The target is Tegumental protein.

Target sequence: MSRSEVEVLKSDMPTEMKNFIIDQVDDTLREYNADSSRPIKLESLVTQLGRTLKQRYEGVWQVVILTGSYSAFSAYTPERLFHFKFGRFVVLVWQSSTY

Starting minibinder sequence: SYSVEDLIKIAFLITKKFNVSSYLYADDEAVLKIEVENKSGNELYVYLRLKDNKLYIAEKYEDGYEEDDFEEVESVEEALELAEEIIKEFLEEN

Predicted complex (target, then binder):
Amino acid sequence: MSRSEVEVLKSDMPTEMKNFIIDQVDDTLREYNADSSRPIKLESLVTQLGRTLKQRYEGVWQVVILTGSYSAFSAYTPERLFHFKFGRFVVLVWQSSTY
Amino acid sequence: SYSVEDLIKIAFLITKKFNVSSYLYADDEAVLKIEVENKSGNELYVYLRLKDNKLYIAEKYEDGYEEDDFEEVESVEEALELAEEIIKEFLEEN
């Protein structure tokens, strides 16, 4: 289920997991995407997403949410990396290796 | 000069070394939040903040920060070394 506001940049992740992440981002960022003048505290949003991923999928997760662009990739657990745009936000999520 | 990529590099190195979660957010300024839990269940939060082309670090024992919590560091290397020392000592005390 792809939202019109989502642009995939790199995906190495099961479809169910990607859809869960998209739904979480949609639930929290949609109003801020519609109104760029609206103040937003990204700290709580990135923390909430990371803790939700730990609860649902376990493991140690890293989350980046920013406005603008960057290019970087890190070591990640196979099938556990998702990099996408949601409107003006760039979201990068990955699970760190357990070893 | 500093950039968001410097914070991403620090996040990568720190979280891999200590197997801890990190959260990076950036809009007007960039902040890396490193969350550490020790064996006793106590929490440490290390913040690295890029503001006005300066880099800052804060050591907190509750979620969140205030402006007075931050101390300026002089390099990415110093920020990394301080963060590693803070986390290592926190984990070793328990």

All structures and binding outcomes described here are computed predictions, not measurements.

The first mutant carries T15S and L24F. In the starting binder, helix residue T15 rests against target Q62, while strand residue L24 touches target V64 and forms backbone hydrogen bonds with V63 and I65. The prediction is about level, so the starting design remains the parent. S15 only grazes Q62, whereas F24 keeps the strand pairing and also reaches target L66, suggesting room for a larger hydrophobic group.

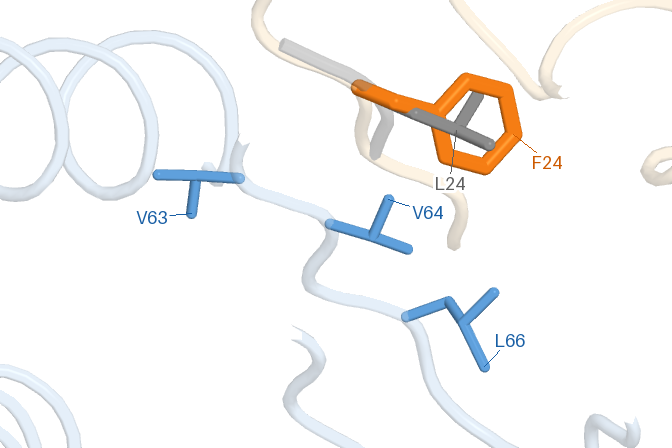
L24F beside target V63, V64 and L66, with the old side chain gray, the new one orange and target residues blue. Each close-up shows one of several predicted models, with close polar atoms joined by dashes; the text follows the consensus of the predictions, so the two can differ.

The next mutant combines V20I, K33D and E35K. The binder's V20 backbone hydrogen-bonds to target Q62, K33 engages target E43 and T47, and E35 forms a salt bridge with target R51. It comes out behind in the prediction, with no reliable binding pose. The two charge reversals probably turn salt bridges into repulsion, although V20I may contribute.

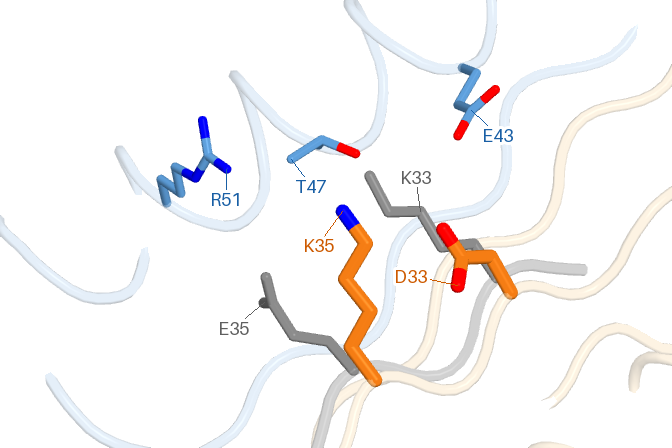
K33D and E35K near target E43, T47 and R51.

K16R alters a helix residue with no persistent target contact, and L24P replaces the leucine paired with target V63 and I65. Together they fall behind the parent, and the binder cannot be placed with confidence. Proline lacks an amide hydrogen and fits strands poorly, so disrupted backbone pairing is the likely cause.

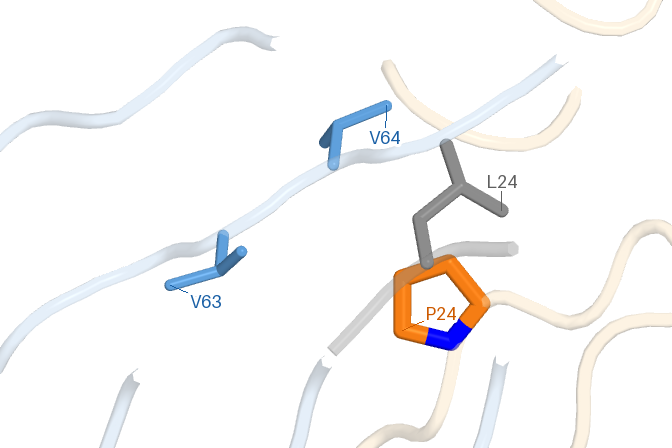
L24P beside target V63 and V64.

S21V, S22Q and A26I lie along the same binder strand and the following loop. S21 skims target V60, W61 and Q62, S22 hydrogen-bonds to target Q62 and V63, and A26 pairs with the target backbone at I65 and T67. The prediction puts this mutant behind and leaves its pose uncertain. All three side chains grow, which may crowd the closely paired backbones.

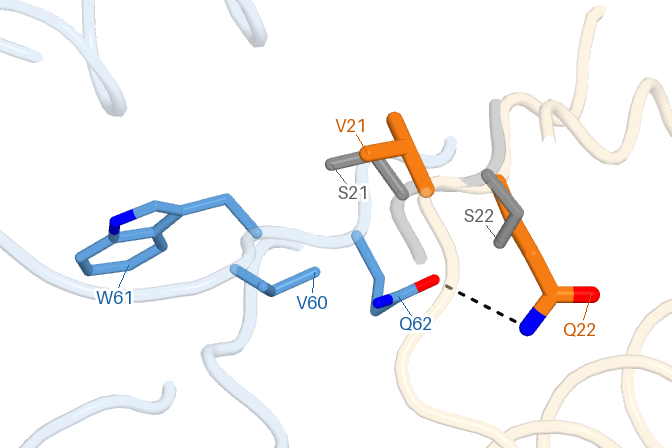
S22Q and S21V near target V60, W61 and Q62.

T15N changes the helix contact with target Q62, while S21F replaces the serine at the edge of target V60 and W61. This mutant comes out behind, without a dependable model of the complex. A phenyl ring may be too bulky at position 21, but its effect cannot be separated from that of T15N.

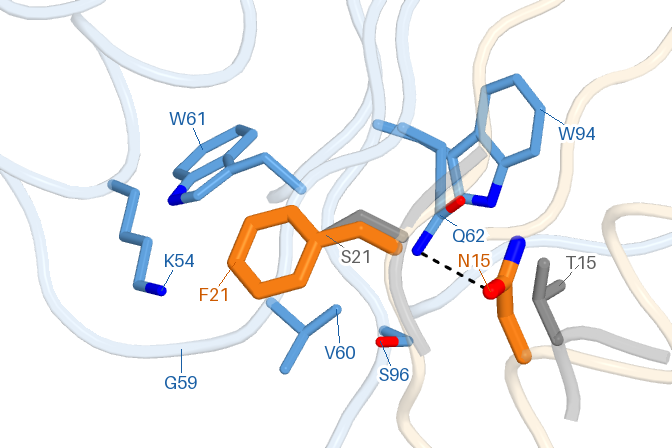
S21F and T15N among target residues including V60, W61, Q62 and W94.

Y23N, L24Y and E35D come together. Binder Y23 lies against V46, T47 and G50 on a target helix, L24 touches target V64, and E35 pairs with target R51. The mutant trails the parent in the prediction, and its contacts are unresolved. Asparagine probably covers less of the helix, and the shorter aspartate may struggle to reach R51.

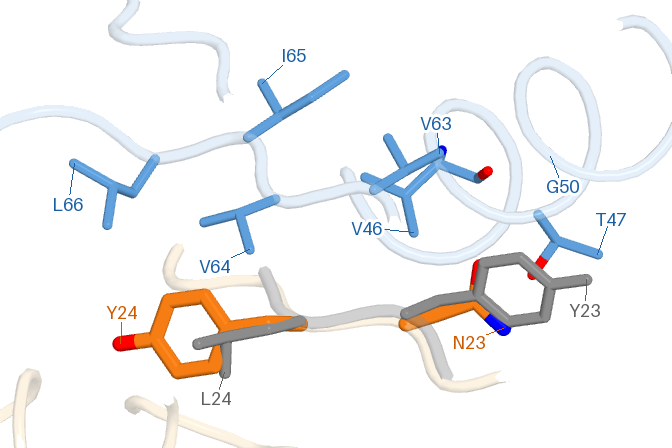
L24Y and Y23N near target V46, T47, G50 and V64.

L24D and A26Y affect two binder residues that both hydrogen-bond to the backbone of target I65. The pair comes out behind, with no trustworthy pose. A charge beside the nonpolar target V64 is likely to be costly, and tyrosine may not fit where alanine sits.

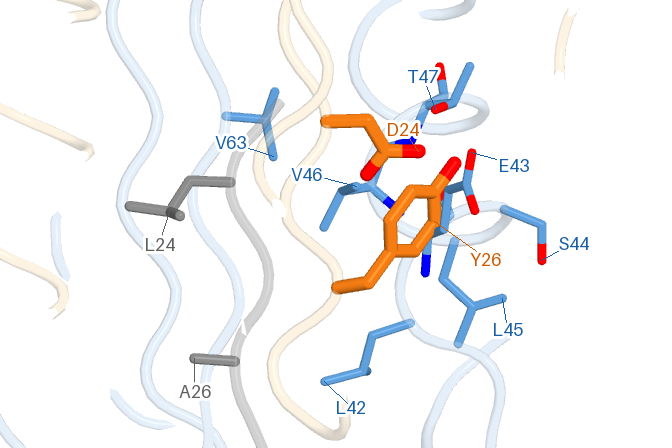
L24D and A26Y laid onto the parent's pose, near target L42, E43, V46 and V63.

The next substitutions are S21A, L24N and K33R. In the parent, S21 makes only glancing contact, L24 rests on target V64, and K33 forms a salt bridge with target E43 close to the positive R51. The prediction places the mutant behind and settles on no clear pose. Arginine preserves the charge, so a polar group at position 24 is a plausible, though unisolated, cause.

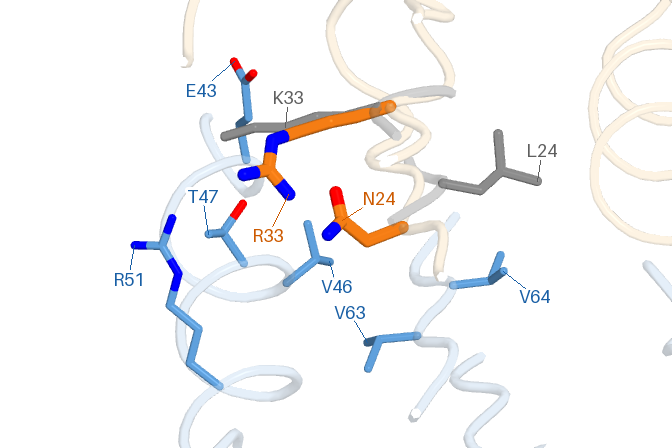
L24N and K33R near target E43, R51, V63 and V64.

E5S and S21N replace two peripheral binder residues, which brush target S71 and the target stretch from V60 to Q62, respectively. The mutant finishes about even with the parent and is not kept. N21 hydrogen-bonds to the backbone of target W61, while S5 just reaches target Y70 and S71. The new bond may merely replace one with water.

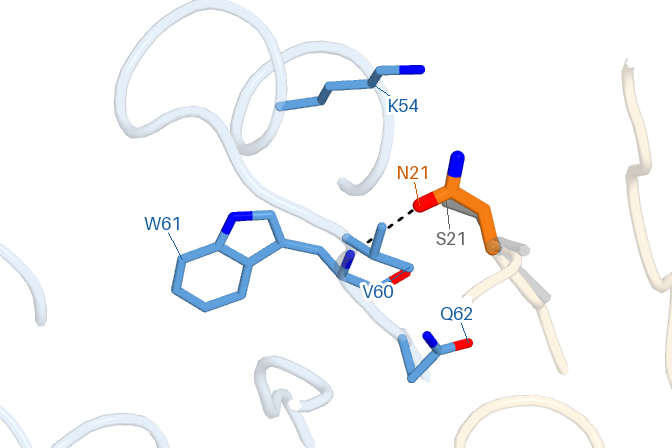
S21N near target K54, V60, W61 and Q62.

S21D changes the same lightly engaged serine, and Y23I replaces the ring covering target V46, T47 and G50. The prediction is essentially unchanged, and the parent stays. D21 gains a salt bridge with target K54 and a hydrogen bond to the W61 backbone. I23 retains V46 and T47 but loses G50, and binder Y25 leaves V46, so gains and losses may cancel.

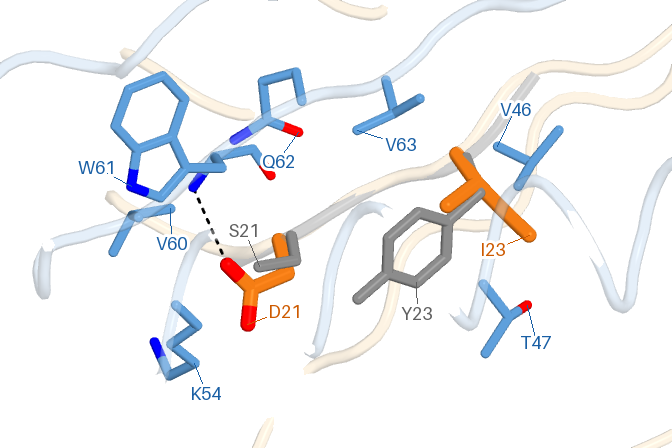
Y23I and S21D near target V46, T47, K54 and W61.

Y23I, at that same contact with the target helix, is now paired with N19K, in a loop that skims target V60 and S97. This combination comes out behind and yields no reliable pose. D21 may have compensated for the smaller side chain in the previous mutant, although an effect of N19K cannot be excluded.

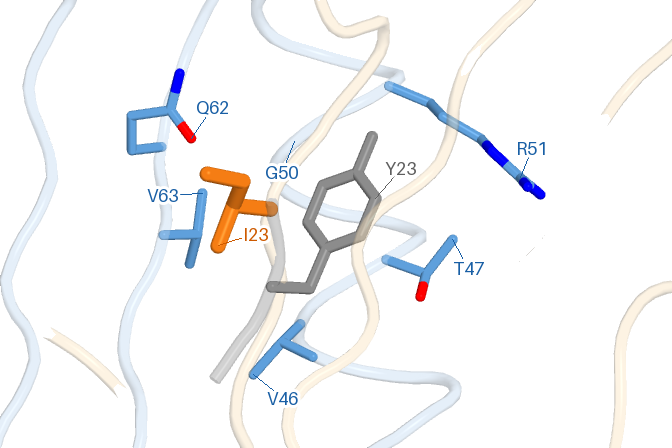
Y23I laid onto the parent's pose, near target V46, T47 and G50.

T15S and D27I alter the helix residue against target Q62 and a loop residue against target L42. The mutant comes out ahead in the prediction and becomes the parent. S15 keeps the Q62 contact, and I27 touches both target I40 and L42. The wider hydrophobic contact may help, but neither substitution is tested alone.

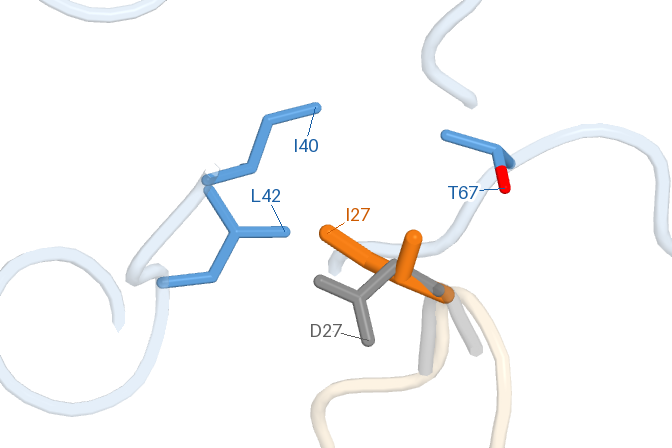
D27I near target I40, L42 and T67.

The new parent receives F18E, N19K and the reversion I27D, all in loops. F18 has no lasting target contact, N19 now rests on target V60, and I27 lies against target I40 and L42. The prediction puts this mutant far ahead, and all three substitutions are carried forward. E18 remains unengaged and K19 keeps V60. D27 touches target K41 and L42 and hydrogen-bonds to the backbone of L42 and E43, plausibly capping the start of that helix. Binder V4, E5 and A11 also gain contacts, while A26 loses its bond to target I65. Because the starting design also has D27, aspartate alone cannot explain the gain, and the contacts at positions 18 and 19 offer no clear reason.

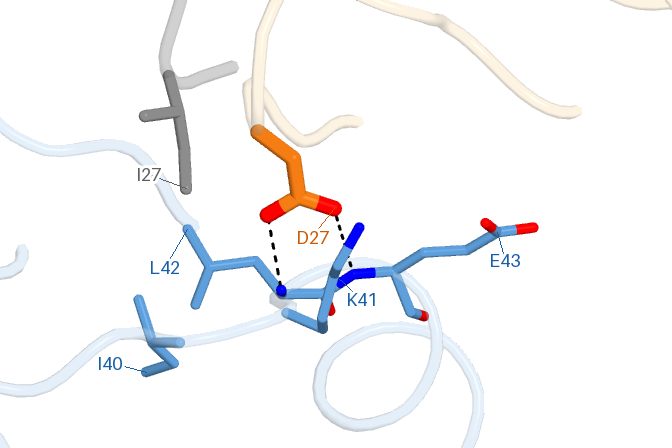
I27D near target I40, K41, L42 and E43, with the old binder laid onto the new pose.

K9E, F12N and R49M follow. On the binder helix, K9 touches target F73, and F12 lies against target F73, S74, A75 and W94; strand residue R49 has no regular target partner. This mutant comes out ahead and takes over as the parent. N12 hydrogen-bonds to the backbone of target F73 and A75, binder I8 gains target A72, and neither E9 nor M49 holds a target contact. An amide may suit these backbone groups better than a phenyl ring does, though the gain belongs to the three substitutions jointly.

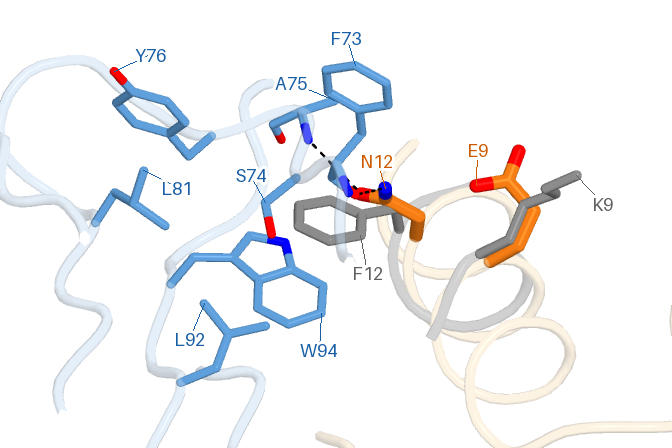
F12N and K9E near target F73, S74, A75 and W94.

K16I and D27F are introduced together. Binder K16 touches target A75 and makes backbone hydrogen bonds to S96 and T98, while D27 bonds to the backbone of target L42 and E43. The mutant lands far behind in the prediction. I16 scarcely reaches the target, and F27 touches target I40 and L42 but cannot make aspartate's hydrogen bonds. The salt bridge from binder E37 to target K54 also disappears. Since a hydrophobic residue at position 27 was tolerated earlier, the combined loss of polar contacts is the likelier explanation.

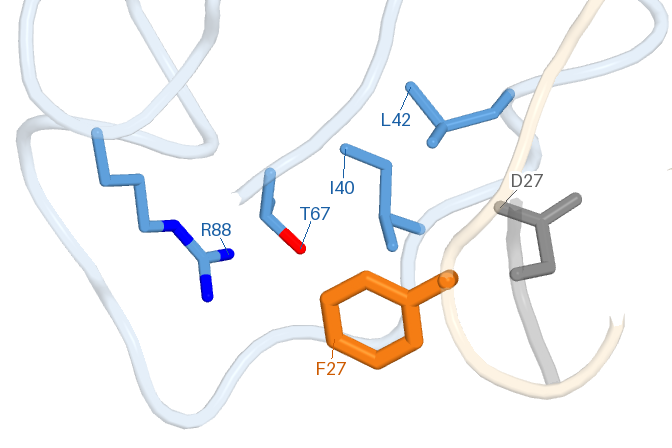
D27F near target I40, L42, T67 and R88, with the old binder laid onto the new pose.

S15I replaces a serine that touches target Q62 and makes a backbone hydrogen bond to S96, and Y23S replaces the ring over target V46, T47 and G50. The pair comes out far behind the parent. I15 reaches target W94 but loses the S96 bond, S23 hardly meets the target helix, and binder E5 and I8 lose contacts. Serine probably leaves the helix poorly covered, while isoleucine may displace the binder's own helix.

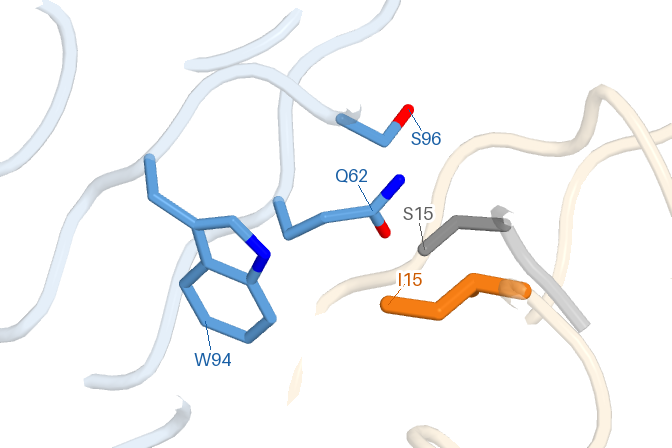
S15I near target Q62, W94 and S96.

The best design overall is the parent produced by K9E, F12N and R49M, which also carries T15S, F18E and N19K. It comes out far ahead of the start, with a confidently predicted interface.

Final sequence: SYSVEDLIEIANLISKKEKVSSYLYADDEAVLKIEVENKSGNELYVYLMLKDNKLYIAEKYEDGYEEDDFEEVESVEEALELAEEIIKEFLEEN

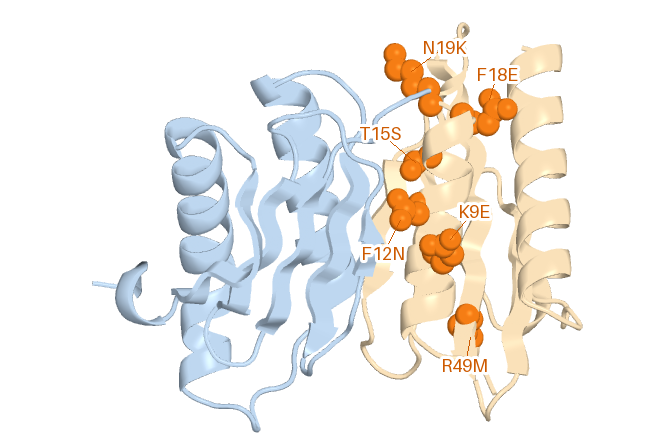
The final complex, with the target pale blue, the binder pale orange and side chains that differ from the start as orange spheres.

The predictions favor a binder strand that pairs through S22 and L24 with the target backbone at W61, V63 and I65. Position 24 appears to need a nonpolar side chain against target V64, and position 23 a sizeable one, such as tyrosine, over target V46, T47 and G50. Binder Y25 covers target L42 and E43, whose backbone can also bond to an aspartate at position 27. Binder K33, E35 and E37 complement the charges of target E43, R51 and K54. On the binder helix, the favored arrangement has nonpolar V4 and I8, an amide at position 12, a small residue at 15 and lysine at 16.

Although every substitution is tested in combination, the predictions argue against proline or small polar residues at binder positions 24, small polar residues at 23, bulky additions at 21, 22 and 26, and charge reversals at 33 and 35. They also disfavor trading the hydrogen bonds made by residues 15, 16 and 27 for hydrophobic bulk.